The target was a DNA packaging protein.

Target sequence: MTLYTSKAVAQWLGLTERRIRQMRDAGIIREAKPGLYDMKPTVQAYLAYLRNNNGDLNQQRAELTKTKKELAKLELDERKGDLHRTEDVEQALSTMLMNFRTKIMSMPAKLAKTLAGMSDNAEIYDLLKKETDEALDELSDYDTAFAVQQEGADDGRTDEEPE

Starting minibinder sequence: GRIIRSLVRPFKKAATQIVDTFLDEFRFRLAETEEDDDDSDKSVFTIVIEFFEDLADSAERIFHKAFRAFLRSPRRRRR

The predicted pose of the binder on its target:
Amino acid sequence: MTLYTSKAVAQWLGLTERRIRQMRDAGIIREAKPGLYDMKPTVQAYLAYLRNNNGDLNQQRAELTKTKKELAKLELDERKGDLHRTEDVEQALSTMLMNFRTKIMSMPAKLAKTLAGMSDNAEIYDLLKKETDEALDELSDYDTAFAVQQEGADDGRTDEEPE
Amino acid sequence: GRIIRSLVRPFKKAATQIVDTFLDEFRFRLAETEEDDDDSDKSVFTIVIEFFEDLADSAERIFHKAFRAFLRSPRRRRR
């Protein structure tokens, strides 16, 4: 095997001798003997190092580009957002209203037996207030309930994507 | 999900106001039943059913109030 000086290795790679020494000290390339290098393993190690670093830079560059596109889309959507937001708001409110209305319409049947056992108007008022307060409190939990329902209806959006 | 989260508070506020209005009306109707106990075929149970039916039929009022409340929401999304 022919061994080469750091000067010869630098000339082959188009680098400075200082850069060869830096790469040796960083563990990127390895001397075969003090001051001497085996050219083929040294070139292969340098190319592997470049490939690994370019992969990381390309990933970081891709993430930055994606972020810039997402920011530009958000700014455009905000300029159009009053119109789209109004339609989206109306649809979301219609869904919440339908769910609330369905719960309210179920109350006469739910409460029929309990009411049949009541003759005190104050008790009846307190029951209706309690039941309507419970229905209103469930609206505060709509974010959780809709997340479960949307998971079942929206099968394209799962957090289980990895692997 | 994010649109729904931004709507929950205004919708709950509007629904609460409507429910409170109907509860006040219900109390008044109960008091009328106590005054007319001999000639009234209105049962308290009928008044309860009408309360829930009338509340369910107030869908337009709930929707309108929630929508106005959303349009008047603080500028938390603006920069």

All structures and effects on binding described here were inferred by computation, and none was measured.

The first mutant carried A59V in the binder's second helix, where alanine had packed against the target's L97. With A59V included, the binder was predicted to perform much like the starting design, which remained the reference. The pose shifted and the valine met the target's F100 instead, apparently trading one hydrophobic contact for another.

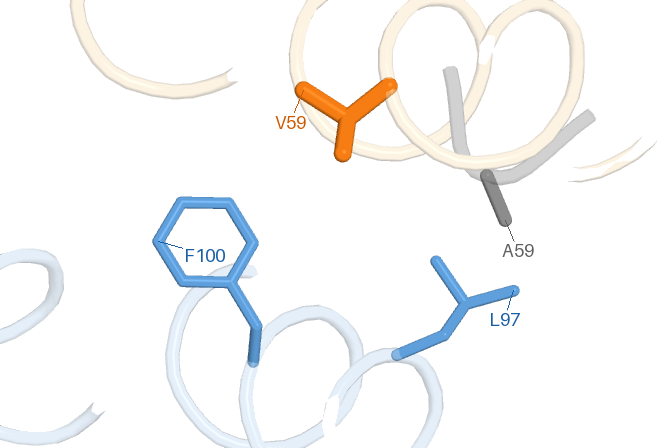
A59V near target L97 and F100, with the old binder laid onto the new pose, the old side chain gray, the new one orange and target residues blue. Here and below, any dashes link polar atoms that lie close in one sampled model; a bond that most other predictions lack is treated as absent in the text.

F11L and L23D were made together in the first helix. F11 had lain against the target's L93, M96, L97, F100 and L139, and L23 against its Y125, L128 and K129. The predicted outcome was a large loss of binding, and the pair was dropped. No reliable pose emerged. Leucine may have underfilled the broad hydrophobic patch, or aspartate may have been too costly to bury, but the two effects could not be separated.

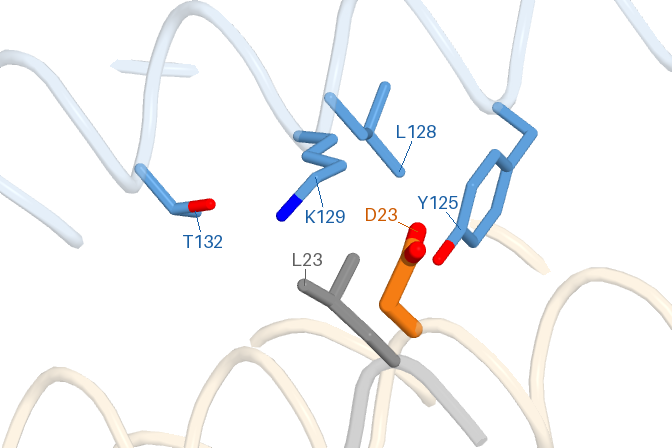
L23D laid onto the earlier pose, near target Y125, L128, K129 and T132.

L55D replaced a second-helix leucine that had rested on the target's I104. Predicted binding went down sharply, and the reference was kept. The mutant could not be placed on the target with confidence. A carboxylate gives up favorable contacts with water when buried, and an isoleucine neighbor probably offered nothing in return.

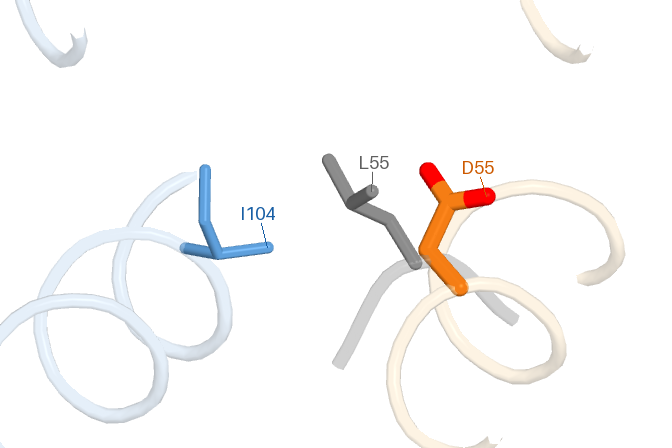
L55D laid onto the earlier pose, beside target I104.

V19E altered a first-helix valine that had touched the target's T132 and L136. With this mutation engineered in, the binder was expected to be a far looser partner, and it was set aside. Again there was no dependable pose. Glutamate was probably too long and too polar for the site, and the target's nearby D133 may have repelled it.

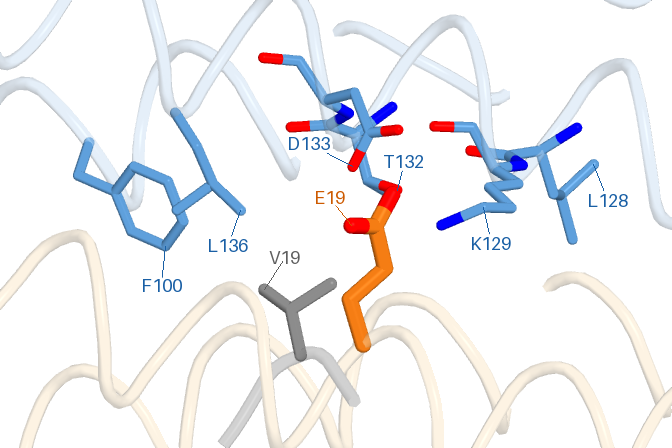
V19E laid onto the earlier pose, among target F100, L128, K129, T132, D133 and L136.

K12F exchanged a first-helix lysine that had formed a salt bridge with the target's D137 and packed on its L139. For this mutant, the computed strength of binding grew, and it became the reference. In a shifted pose, the phenylalanine lay across the target's L136, L139, S140 and D143. Covering this surface with a ring seemed to be worth more than the old ion pair, even though the binder's R5 also lost its salt bridge to the target's D143.

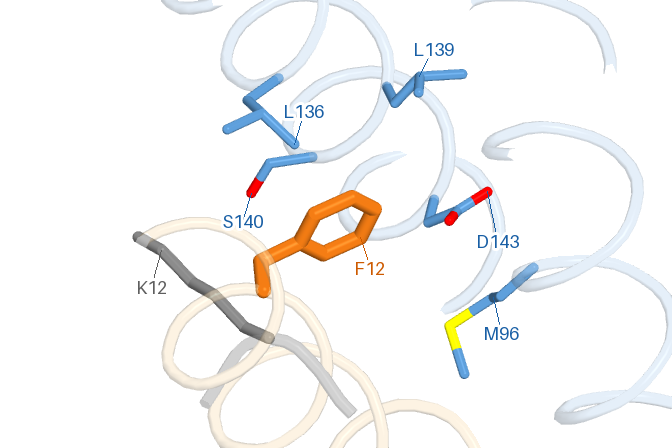
K12F with the old binder laid onto the new pose, near target M96, L136, L139, S140 and D143.

The next mutant combined R5H and R75N. In the new reference, R5 packed on the target's A147 and paired with its E151, while R75, in a loop, sat near the like charge of the target's R79. The mutations pushed predicted binding neither way and were not retained. Neither new side chain held a steady contact. Both arginines may have mattered little, or losing an attraction may have offset relieving a repulsion.

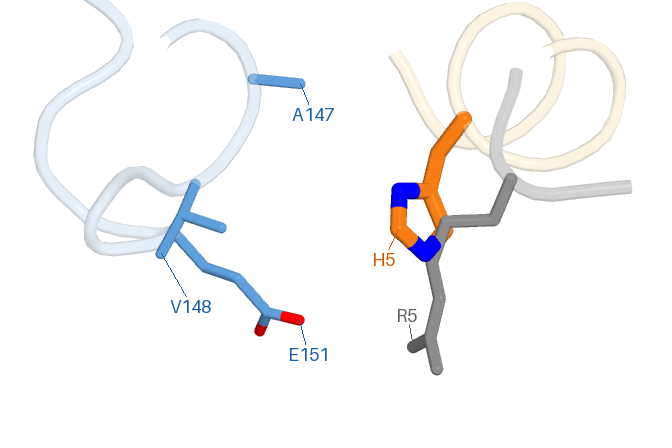
R5H near target A147, V148 and E151.

L7A and F70Q changed a residue in each helix. L7 had contacted the target's L74 and L93, and F70 its E75. With both included, the binder was predicted to underperform the reference, which stayed in place. The pose moved, the alanine reached only the target's V89, and the glutamine found no lasting partner. Reduced nonpolar packing was a plausible cause, though it could not be assigned to either site.

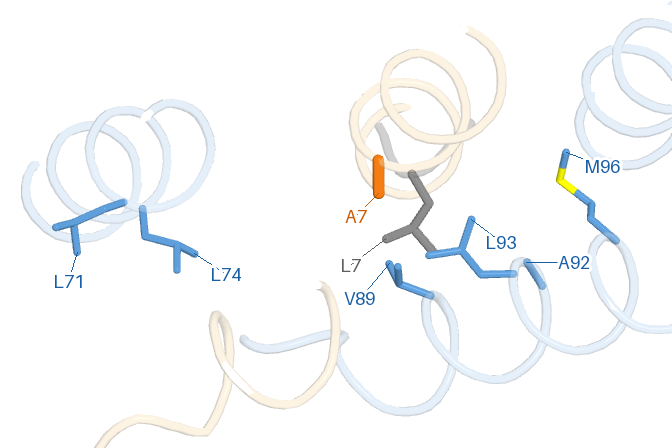
L7A among target L71, L74, V89, A92, L93 and M96.

F28W was paired with F67L. The binder's F28, in the first helix, had touched the target's I28, and F67, in the second, the target's L93. The computed outcome was no real change in binding, so the reference stood. Tryptophan spread over the target's R19, I28 and Y49, while leucine kept L93 and added E90. The wider contact brought no evident benefit, perhaps because position 28 lay outside the main binding surface.

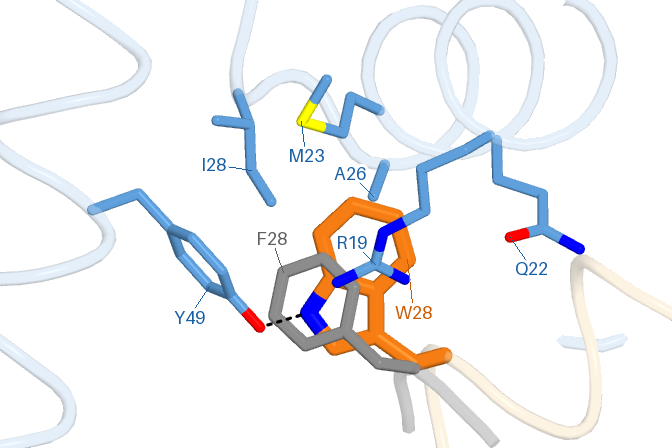
F28W near target R19, Q22, M23, A26, I28 and Y49.

F28L came with E35Y, also in the first helix. Besides the contact of F28 with the target's I28, this involved E35, which had packed on the target's R18 and R21 and formed a salt bridge with the latter. Predicted binding stayed put, as did the reference. Neither replacement engaged the target consistently, which suggested that the contacts with its N-terminal region were dispensable.

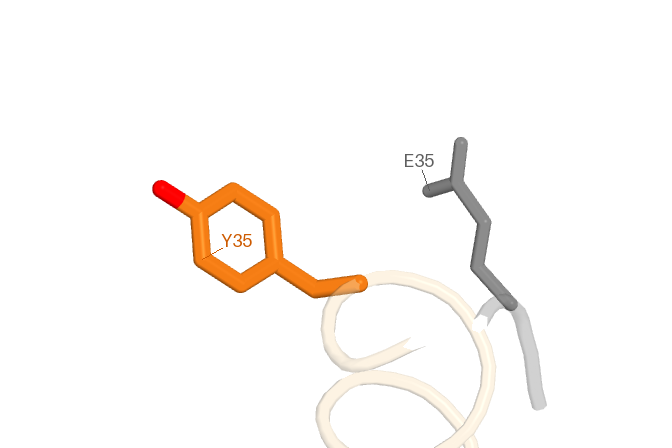
E35Y with the old binder laid onto the new pose and no target residue close enough to draw.

F12Q and F70H replaced the rings that had covered the target's L136, L139, S140 and D143 and, at position 70, its E75. The modelled mutant was a looser partner and was not kept. In a shifted pose, glutamine still touched the target's L139 and hydrogen-bonded to S140 and the backbone of L136, while histidine packed on V89. The new hydrogen bonds may have been poor compensation for aromatic packing, although F70H could also have contributed.

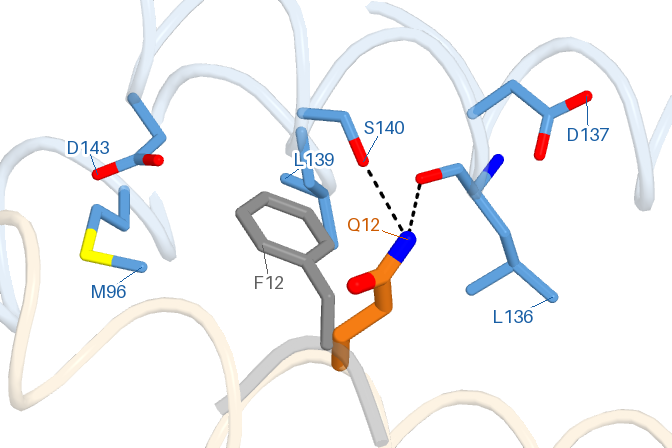
F12Q near target M96, L136, D137, L139, S140 and D143.

I4L and L55V were both conservative exchanges. I4, early in the first helix, had packed on the target's A92 and A147, and L55 on its I104. The predicted strength of binding grew, and this mutant became the reference, retaining K12F. Leucine added the target's M96 and F146 to its neighbors, and valine touched F100 as well as I104. Elsewhere, the backbone of the binder's G1 gained a hydrogen bond to the target's Q150. A closer hydrophobic fit was the likely explanation, with neither mutation tested alone.

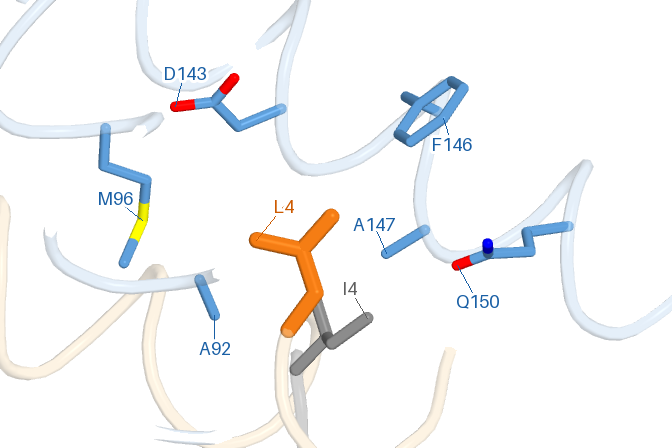
I4L among target A92, M96, D143, F146, A147 and Q150.

V8I was combined with F12Q, one helical turn away. V8 had touched the target's D143, and F12 the stretch from L136 to D143. The pair pushed computed binding steeply downward and was discarded. Isoleucine met the target's M96, and glutamine packed on L139 and hydrogen-bonded to its backbone. The pose shifted, pulling the binder's I3 and L4 from some of their partners. Loss of the ring was again a suspect, though the extra bulk at position 8 may have added to the damage.

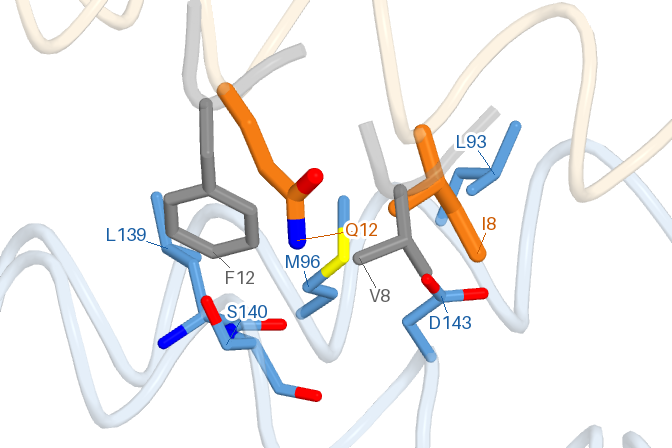
V8I and F12Q with the old binder laid onto the new pose, near target L93, M96, L139, S140 and D143.

I3A and F28R were tried next. I3, near the binder's N terminus, had contacted the target's L83, H84, D88 and V89, whereas F28 now only grazed its Y49. With these included, the binder was expected to track the reference closely, and did not replace it. Alanine kept D88 and V89, and arginine made no persistent contact. Neither original side chain appeared essential.

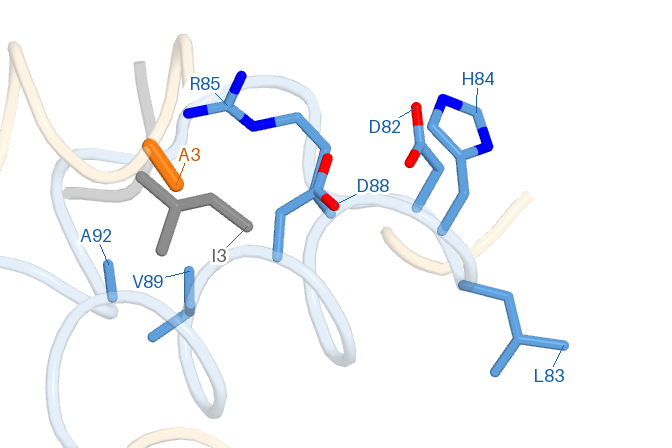
I3A near target D82, L83, H84, R85, D88, V89 and A92.

F12Y and L23G changed the residues facing the target's L136, L139, S140 and D143 and its Y125, L128 and K129, respectively. The predicted outcome was a large loss of binding, leaving the reference unchanged. In the altered pose, tyrosine retained only L136 and glycine scarcely reached Y125. Glycine removes packing surface and tends to destabilize helices, making it a likely contributor, but the tyrosine hydroxyl could not be cleared of blame.

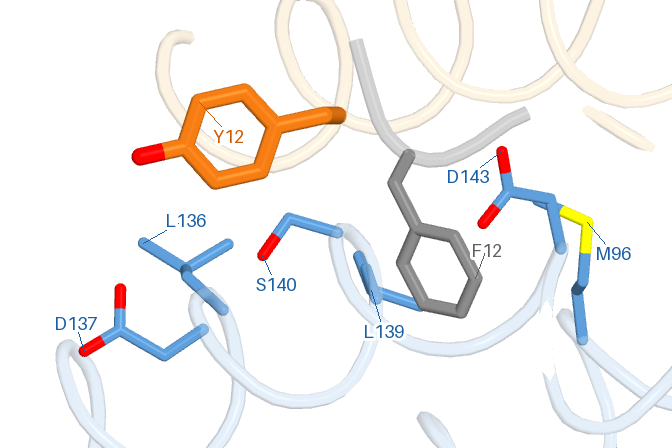
F12Y near target M96, L136, D137, L139, S140 and D143.

I49A shortened a second-helix residue that had packed on the target's P108. Computed binding held about level, and the mutation was not carried forward. Alanine still reached P108, so a methyl group was apparently enough there, despite some lost contacts elsewhere.

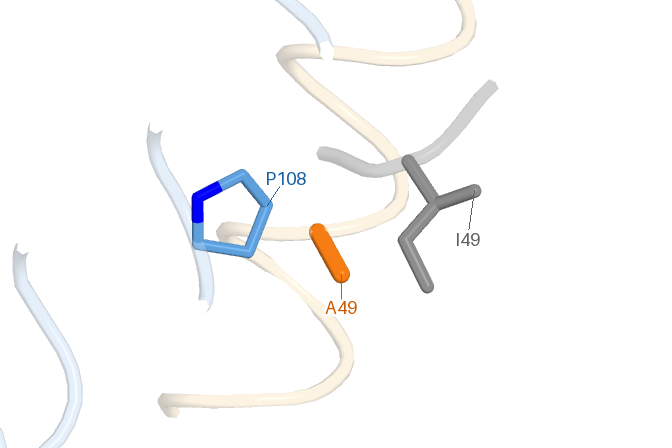
I49A beside target P108.

V44K replaced a second-helix valine that had rested on the target's I124. The binder was predicted to be an essentially unchanged partner, and the reference was retained. Lysine hydrogen-bonded to the target's N121 and the backbone of S119. Unlike the acids at positions 19 and 55, this charge was accommodated, probably because the flexible side chain could reach polar groups at the edge of the interface.

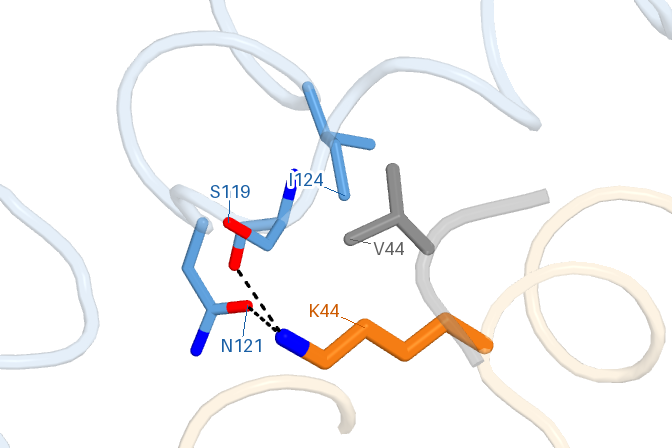
V44K near target S119, N121 and I124.

R5W was introduced with F63I. R5 had packed on the target's A147 and E151, forming a salt bridge with the latter, and F63, in the second helix, had touched the target's L97. The predicted strength of binding shrank, and the mutant was dropped. Tryptophan moved onto the target's T144 and V148, isoleucine kept L97, and the binder's G1, I3 and L4 each lost contact with a partner. Since the salt bridge had been lost earlier without evident cost, tryptophan's bulk or the smaller residue at 63 seemed a likelier cause.

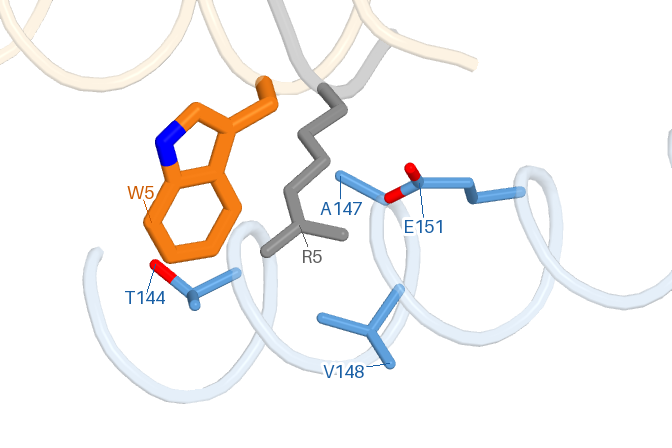
R5W near target T144, A147, V148 and E151.

The best design carried I4L, K12F and L55V. It had a confidently modelled interface and was predicted to bind better than the starting design.

Final sequence: GRILRSLVRPFFKAATQIVDTFLDEFRFRLAETEEDDDDSDKSVFTIVIEFFEDVADSAERIFHKAFRAFLRSPRRRRR

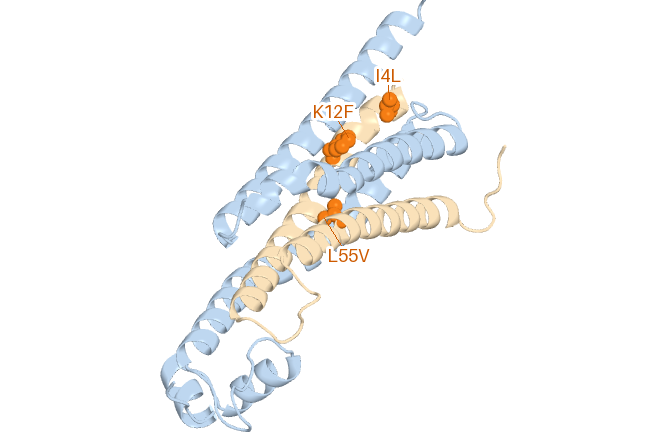
The final complex, with the target pale blue, the binder pale orange and the side chains that differ from the start as orange spheres.

The predictions favored continuous hydrophobic packing by both binder helices. The clearest single gain was phenylalanine at position 12, against the target's L136 and L139; every mutant that replaced it fared worse, though always with a second mutation. Leucine at 4, by the target's M96 and F146, and valine at 55, by its F100 and I104, were favored as a pair. Positions 19 and 55 appeared to need nonpolar side chains, and paired mutations gave weaker support for keeping the binder's L7, F11 and L23. Its F26, V48, F51 and F52 packed around the target's L128 but were untested. Positions 3, 28, 35, 44, 49 and 59 tolerated the changes tried. The main things to avoid were acids within the hydrophobic face and, less certainly, smaller or more polar replacements for its leucines and phenylalanines.